User: The target is a bacterial toxin.

Target sequence: MRIRLSAAARRDLSGIWSYSAEKWDRAQADRYIRVIADGFDRLAAGTAKSRSADDIRRGYFKLVVGSHVVFYRKGASDVIEVVRILHQQMDFDRHL

Starting antibody Fv: VH: EVQLVQSGAEVKKPGASVKVSCKASGYTLTSSFTYWVRQAPGQGLEWIGEIYAKAGQTNFNEKFKSRATLTVDTSTSTAYLELSSLRSEDTAVYYCARPKKFSYWGQGTLVTVSS VL: DIQMTQSPSSLSASVGDRVTITCKASQNIFDFLAWFQQKPGKAPKGLIYSARTLFSGVPSRFSGSGSGTDFTLTISSLQPEDFATYYCQQFTMYTNTFGQGTKVEIK

Predicted structure:
């Protein structure tokens, strides 16, 4: 399967990087982004321990990665669309 | 040269509020995190929360979330911690800090809460 | 929340000894751990961040190791100025937690 990021998910990822880089340094930010990217690799390989998120949005799935939740949908032709990457403590209804 | 200079010691009664200041020099306060830590007499370090003023972003230790307010005044390059509904167990030295790889700390502000 | 547990709570050692302090996280914090030194009456001083990277100006006798949940601070040859309390801190996204501290006393 192949991973595609929505525009919103790309902005989420950029915001996560910026937070980490401003708090400590760019090297630490890069390492945390790699944690999230490893989650994408597990989704693509079909080895991720993900769950349905139908209770929040019908047809959505979620994967917990670090302190974040990756929300995604399964598209045609073995494409996984990552819709949002939200912090675990966010109100997901408000941000999806 | 980076410096964090805090306001002087405070004595407060239970139920009052305190506002501790942290004046930053040698860097742009709004483009860095400022976090607040306290230490009760003879005790360890306890994280209160953090502020990143450029994004209007704050995060708190759950213990303090309902009583603590963090702000930044960009015109004076000063960060503030306000802690309300003070109790005797809030007696501590309060530190501001910049968590960048050159970990910079203020000198500490003693807040004493007593009847 | 992520809890940080240090061991031991205190120790006594002689100048020249190798000192080891451990810190255990209640969940995976990857390498997002810092070590701080605090002398009585003083603000804390950063020693190590990202589990093993020395802060600027920290002597090379200090080192850090570990990842995930188990971390170690080592002082390879204890000096008189190393008498202090040491704290670990996790700094994963949006939360920070200190360990309870380890007091190092010189015999």

Reply: All structures and binding outcomes here are computed predictions, not measurements.

User: The first trial is light F91I, numbering sequentially along each chain. In CDR-L3, Phe91 rests against the target's Trp24 and Gln28. What happens?

Reply: Binding is predicted to be essentially unchanged, so the starting design remains the current lead. Ile91 keeps the Trp24 contact but loses Gln28, suggesting that an aromatic ring is not essential here.

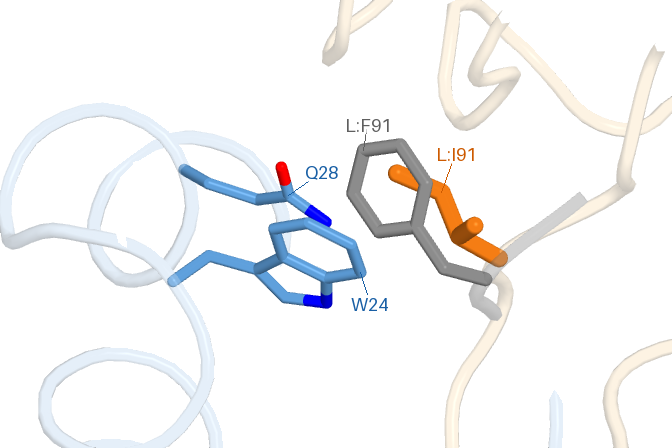
Light F91I beside target Trp24 and Gln28, with the old side chain gray, the new one orange and target residues blue. Throughout, dashed lines are the polar contacts of just the one model drawn; some don't hold up in repeat predictions, and the text doesn't count them.

User: What about light F91H with light F32V? Phe91 touches target Trp24 and Gln28, while Phe32, in CDR-L1, touches Gln28 and Tyr32.

Reply: The pair is computed to be unfavorable. His91 hydrogen-bonds to Trp24, and Val32 contacts Trp24 instead of Phe32's partners. Valine may be too short to cover that helical surface, though either substitution could be responsible.

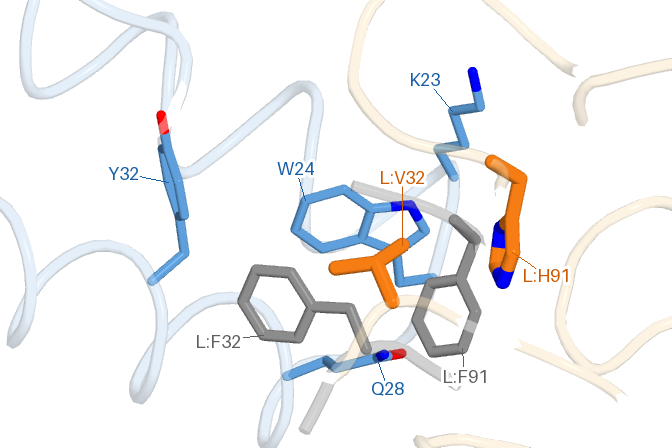
Light F91H and F32V with target Lys23, Trp24, Gln28 and Tyr32.

User: And light F91Q, replacing that same ring against target Trp24 and Gln28?

Reply: This is predicted to strengthen binding and becomes the current lead. Gln91 still lies against Trp24 and adds a backbone hydrogen bond with Gln28. Light Phe32 gains target Arg31, and light Tyr94 bonds to target His68, although light Tyr49 and Ser50 each lose a hydrogen bond. A flexible, polar side chain may suit this partly polar patch.

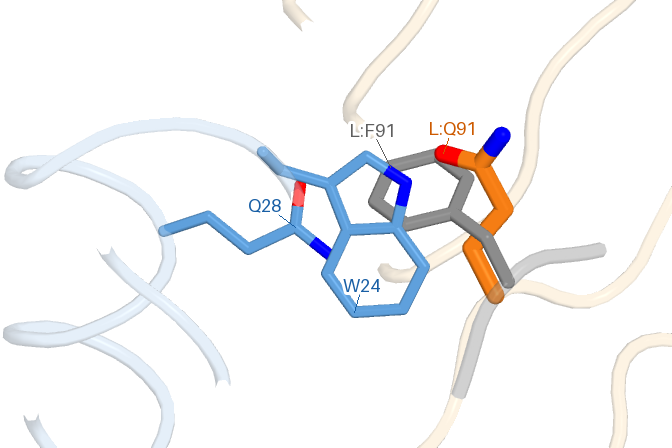
Light F91Q with target Trp24 and Gln28.

User: Next come light F32I and Y94L. Phe32 covers target Gln28, Arg31, Tyr32 and Val35. Tyr94, in CDR-L3, contacts target His87 and hydrogen-bonds with Tyr19 and His68.

Reply: This variant is expected to be a weaker binder, so neither substitution stays. Ile32 touches only Trp24, and Leu94 moves to target Ser67 and Gln88. As with valine, losing the broad ring at light 32 is a plausible cause, but it is not isolated.

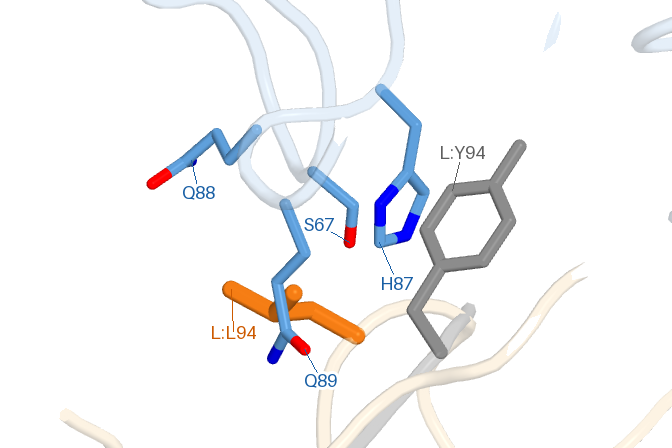
Light Y94L with target Ser67, His87, Gln88 and Gln89, the old binder overlaid on the new pose.

User: Light Asn96, in CDR-L3, hydrogen-bonds to target Lys23 and touches Trp24. How does N96F fare?

Reply: It is predicted to weaken binding sharply. Phe96 touches Lys23 but cannot replace the hydrogen bond, and light Gln91 and Tyr94 lose their bonds too. The lysine probably needs a compact polar partner here.

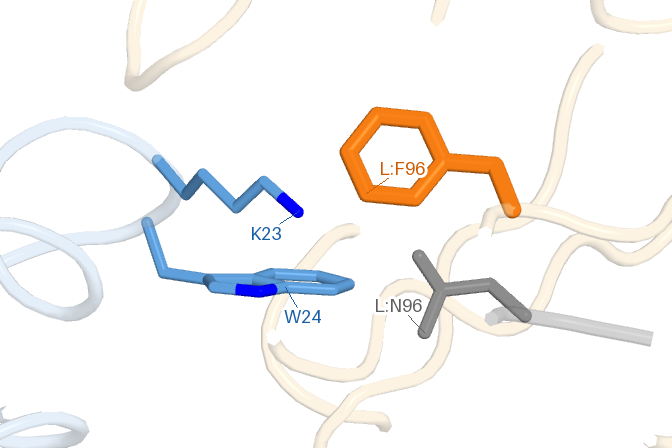
Light N96F with target Lys23 and Trp24.

User: Heavy Asn59, in CDR-H2, only grazes target Tyr19. What does N59Y do?

Reply: The substitution is computed to be unfavorable. Tyr59 makes fuller contact with Tyr19, but light Tyr94 loses its bonds with Tyr19 and His68, and light Gln91 its bond with Gln28. The extra bulk may displace the neighboring light-chain loop.

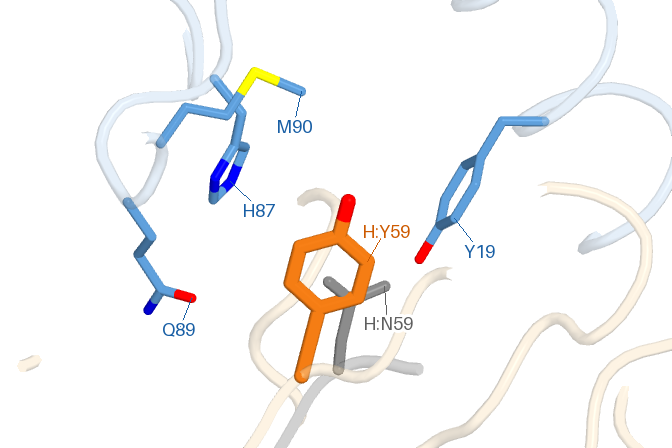
Heavy N59Y with target Tyr19, His87, Gln89 and Met90.

User: How about heavy F33R? This CDR-H1 ring lies against target Tyr19, Glu22 and Lys23.

Reply: A weaker binder is expected. Arg33 forms a salt bridge with Glu22 and keeps Tyr19, but loses Lys23. The new charge pair apparently cannot replace a ring spanning all three, and a positive charge may sit poorly near the lysine.

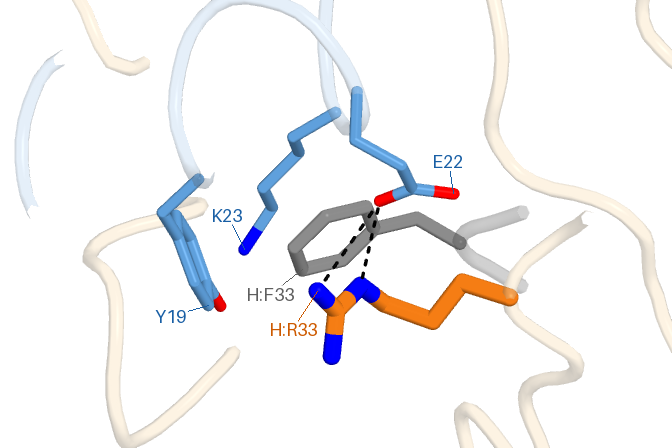
Heavy F33R with target Tyr19, Glu22 and Lys23.

User: Light Tyr49, in the framework, now just brushes target Asp25. What comes of Y49F?

Reply: Removing the hydroxyl is predicted to weaken binding. Phe49 is equally marginal at Asp25, while polar contacts elsewhere are both gained and lost. The contacts offer no clear explanation.

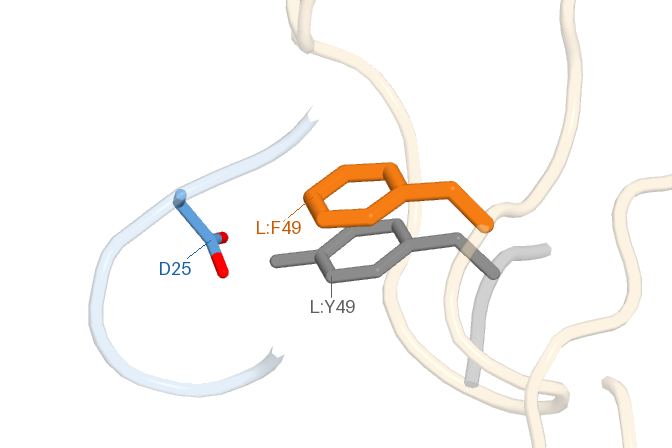
Light Y49F with target Asp25.

User: Take heavy F33L with light M93N. Phe33 spans target Tyr19, Glu22 and Lys23, and Met93, in CDR-L3, reaches Ile16, Tyr19, Tyr32, Ser67 and His68.

Reply: Together they are computed to be unfavorable. Leu33 loses Glu22, and Asn93 has only a backbone hydrogen bond with Ser67. Heavy Arg98 and Lys100 gain salt bridges to Glu22, which seem not to offset the reduced packing. The two substitutions' effects cannot be separated.

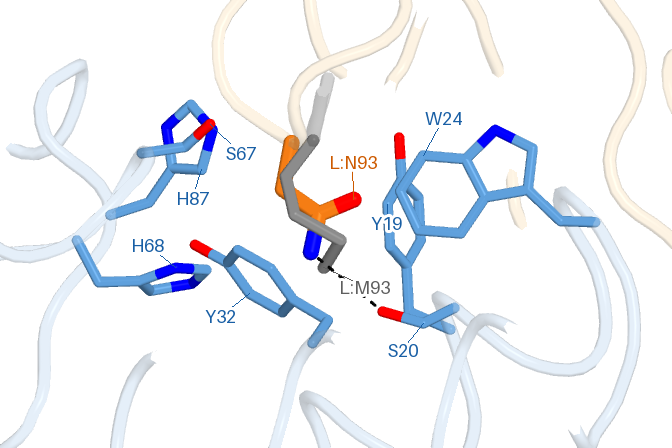
Light M93N with target Ile16's neighbors Tyr19 and Ser20, along with Trp24, Tyr32, Ser67, His68 and His87.

User: What of heavy S31G with heavy Y52F? Ser31 in CDR-H1 skims target Glu22, while Tyr52 in CDR-H2 rests against it.

Reply: The result is expected to be a weaker binder. Gly31 remains peripheral, and Phe52 has no lasting target contact. The tyrosine hydroxyl may help hold the ring beside the glutamate, though glycine could also loosen its own loop.

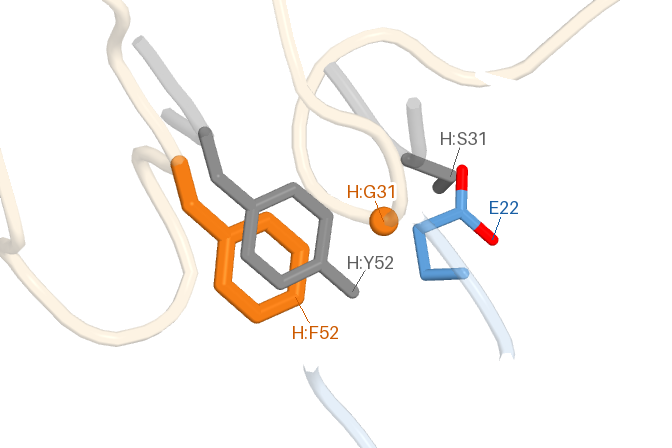
Heavy Y52F and S31G with target Glu22.

User: Now heavy K100V with light M93T. Lys100, in CDR-H3, hydrogen-bonds to the target backbone at Ala21, Glu22 and Lys23 and touches Trp24. Met93 contacts Ile16, Tyr19, Tyr32, Ser67 and His68.

Reply: These substitutions are predicted to weaken binding. Val100 retains only Trp24, and Thr93 only Tyr19 and Tyr32. Lysine's positive charge suits the backbone carbonyls at a helix end, so its loss may matter, as may the shorter reach at light 93.

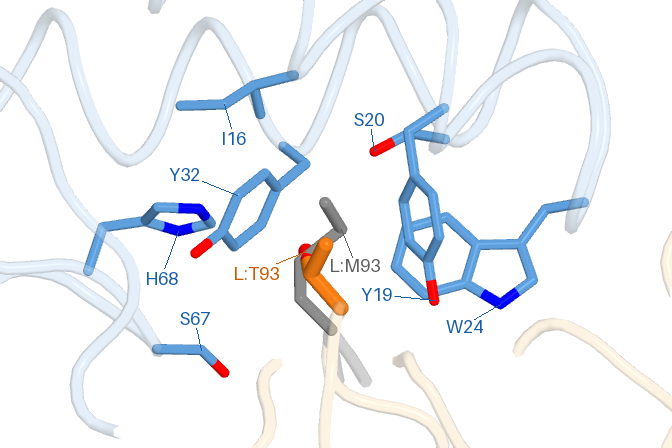
Light M93T with target Ile16, Tyr19, Ser20, Trp24, Tyr32, Ser67 and His68.

User: What does light Y94F do? Tyr94 lies against target Tyr19, His68 and His87, hydrogen-bonding with the first two.

Reply: It is computed to be favorable and joins Gln91 in the current lead. Phe94 gives up those bonds and settles against His87 and Gln89. Light Met93 also reaches His87, and light Thr95 hydrogen-bonds to Gln89. Without the hydroxyl, the ring may be freer to fit this strand and loop.

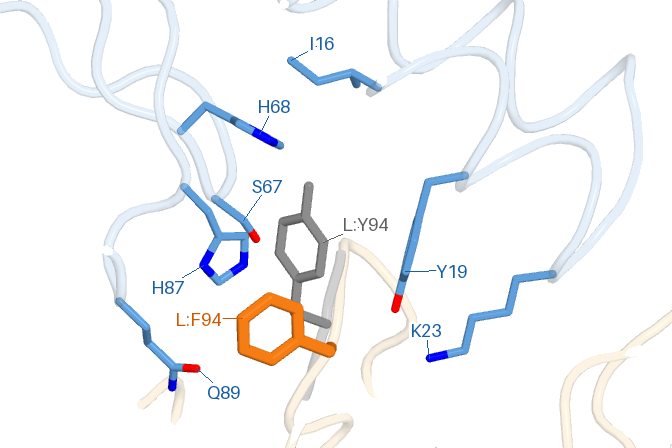
Light Y94F with target Ile16, Tyr19, Lys23, Ser67, His68, His87 and Gln89.

User: Suppose light M93I is combined with light F94Y. Met93 now touches target Tyr19, Tyr32, Ser67, His68 and His87, and Phe94 touches His87 and Gln89.

Reply: That combination is computed to be unfavorable. Ile93 keeps Tyr19, Tyr32 and His68 and adds Ser20 and a backbone bond with Lys23. Tyr94 bonds to His68 again and leaves Gln89. Undoing the previous gain could account for this, so isoleucine's own effect is unclear.

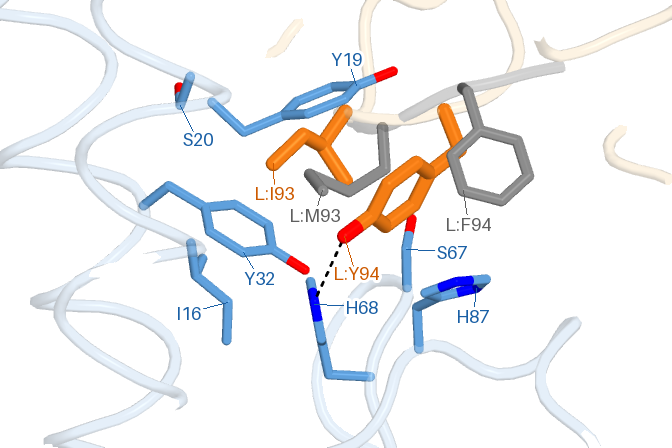
Light M93I and F94Y with target Ile16, Tyr19, Ser20, Tyr32, Ser67, His68 and His87.

User: And light N96F with Phe94 in place? Asn96 still hydrogen-bonds to target Lys23.

Reply: A much weaker binder is expected. No reliable pose emerges, so new contacts cannot be described. Both backgrounds point to a need for a small polar residue here.

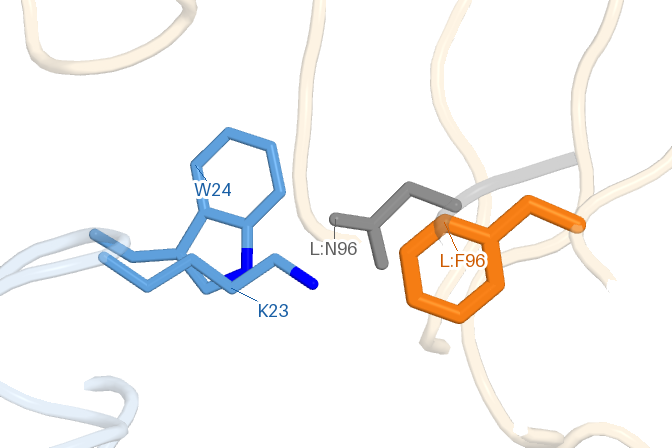
Light N96F with target Lys23 and Trp24.

User: Light Ser50, in CDR-L2, hydrogen-bonds to target Arg31. What about S50Q?

Reply: Binding is predicted to weaken greatly. Gln50 makes only glancing contact with Gln28 and Arg31, and light Phe94 and Thr95 lose target Gln89. Glutamine can hydrogen-bond, but is probably too long for the spacing that serine fits.

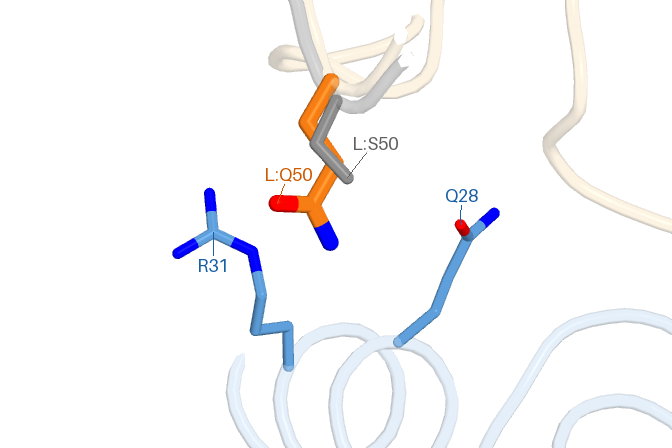
Light S50Q with target Gln28 and Arg31.

User: How does light Q91V compare? Gln91 touches target Trp24 and has a backbone hydrogen bond with Gln28.

Reply: Valine is computed to be strongly unfavorable. It keeps Trp24 but loses Gln28, while light Phe32 loses Arg31 and heavy Pro99 loses Lys23. Like isoleucine, it lacks glutamine's polar tip, and it is shorter still, which may leave the site poorly filled.

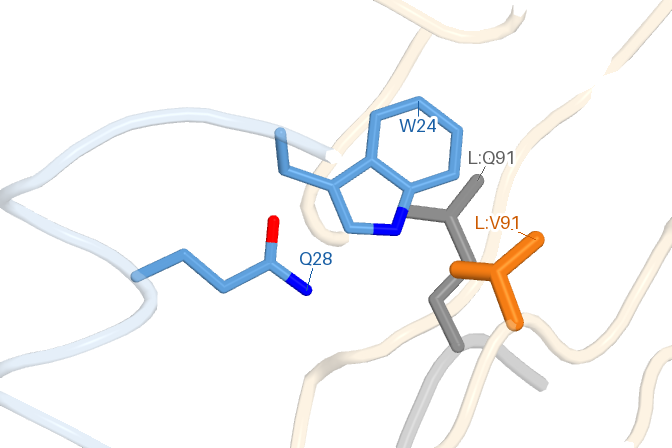
Light Q91V with target Trp24 and Gln28.

User: What about light T92F with light M93Q? In CDR-L3, Thr92 hydrogen-bonds to target Ser67, and Met93 contacts Tyr19, Tyr32, Ser67, His68 and His87.

Reply: The pair is predicted to strengthen binding and enters the current lead. Phe92 lies against Tyr32, Val35 and Gly66, with a backbone hydrogen bond to Ser67, while Gln93 touches only Gly66. Light Phe94 gains a backbone bond with Ser67, and heavy Phe60 one with Gln89. The new ring may take over nonpolar packing from methionine as the loop shifts, but neither substitution is tested alone.

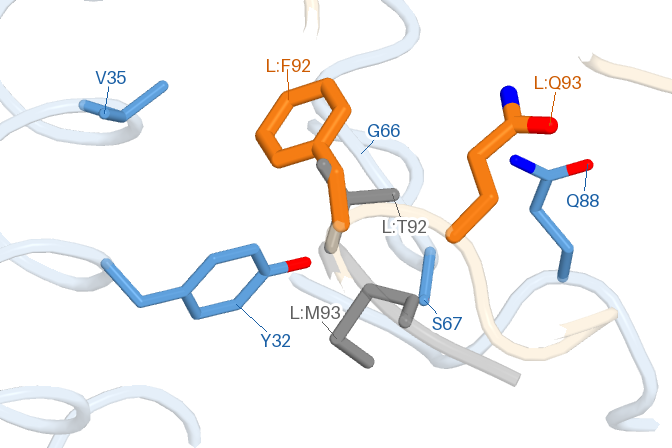
Light M93Q and T92F with target Tyr32, Val35, Gly66, Ser67 and Gln88, the old binder overlaid on the new pose.

User: Which design is best overall?

Reply: The one carrying light F91Q, T92F, M93Q and Y94F, all in CDR-L3. It is expected to be a much stronger binder than the starting design, and its interface is modelled with confidence.

Final sequence: VH: EVQLVQSGAEVKKPGASVKVSCKASGYTLTSSFTYWVRQAPGQGLEWIGEIYAKAGQTNFNEKFKSRATLTVDTSTSTAYLELSSLRSEDTAVYYCARPKKFSYWGQGTLVTVSS VL: DIQMTQSPSSLSASVGDRVTITCKASQNIFDFLAWFQQKPGKAPKGLIYSARTLFSGVPSRFSGSGSGTDFTLTISSLQPEDFATYYCQQQFQFTNTFGQGTKVEIK

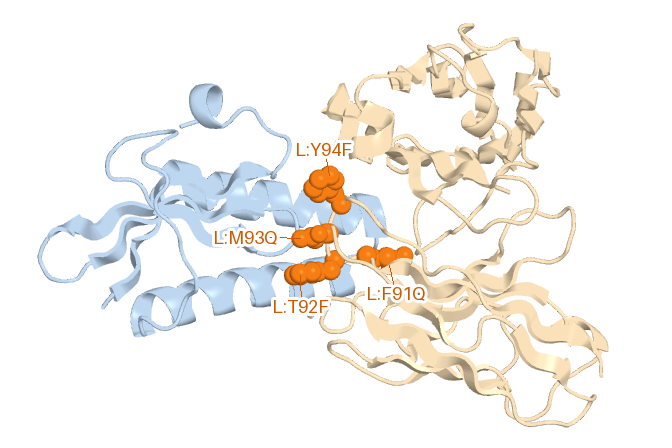
The final complex, with the target pale blue, the binder pale orange and side chains that differ from the start as orange spheres.

User: What does this target want from a binder?

Reply: The predictions favor aromatic cover on its helices, with well-fitted polar partners alongside. Heavy Phe33 and Tyr52 cover the region around target Tyr19 and Glu22, and heavy Glu50 pairs with Lys23. Heavy Tyr35, Pro99 and Lys100 surround target Trp24 together with light 91, where glutamine does best. Light Phe32 and Phe92 share target Tyr32 and Val35, while light Asp31 and the short Ser50 engage Arg31. At light 94, phenylalanine is preferred to tyrosine and reaches target Ser67 and His87 through Gln89.

The predictions disfavor a ring at light 96, although Asn96 has no steady target contact in the final model. They also argue against glutamine at light 50, valine at light 91, phenylalanine at light 49, tyrosine at heavy 59 and arginine at heavy 33. Shrinking light Phe32 or heavy Phe33 looks unwise too, though that evidence comes only from paired substitutions.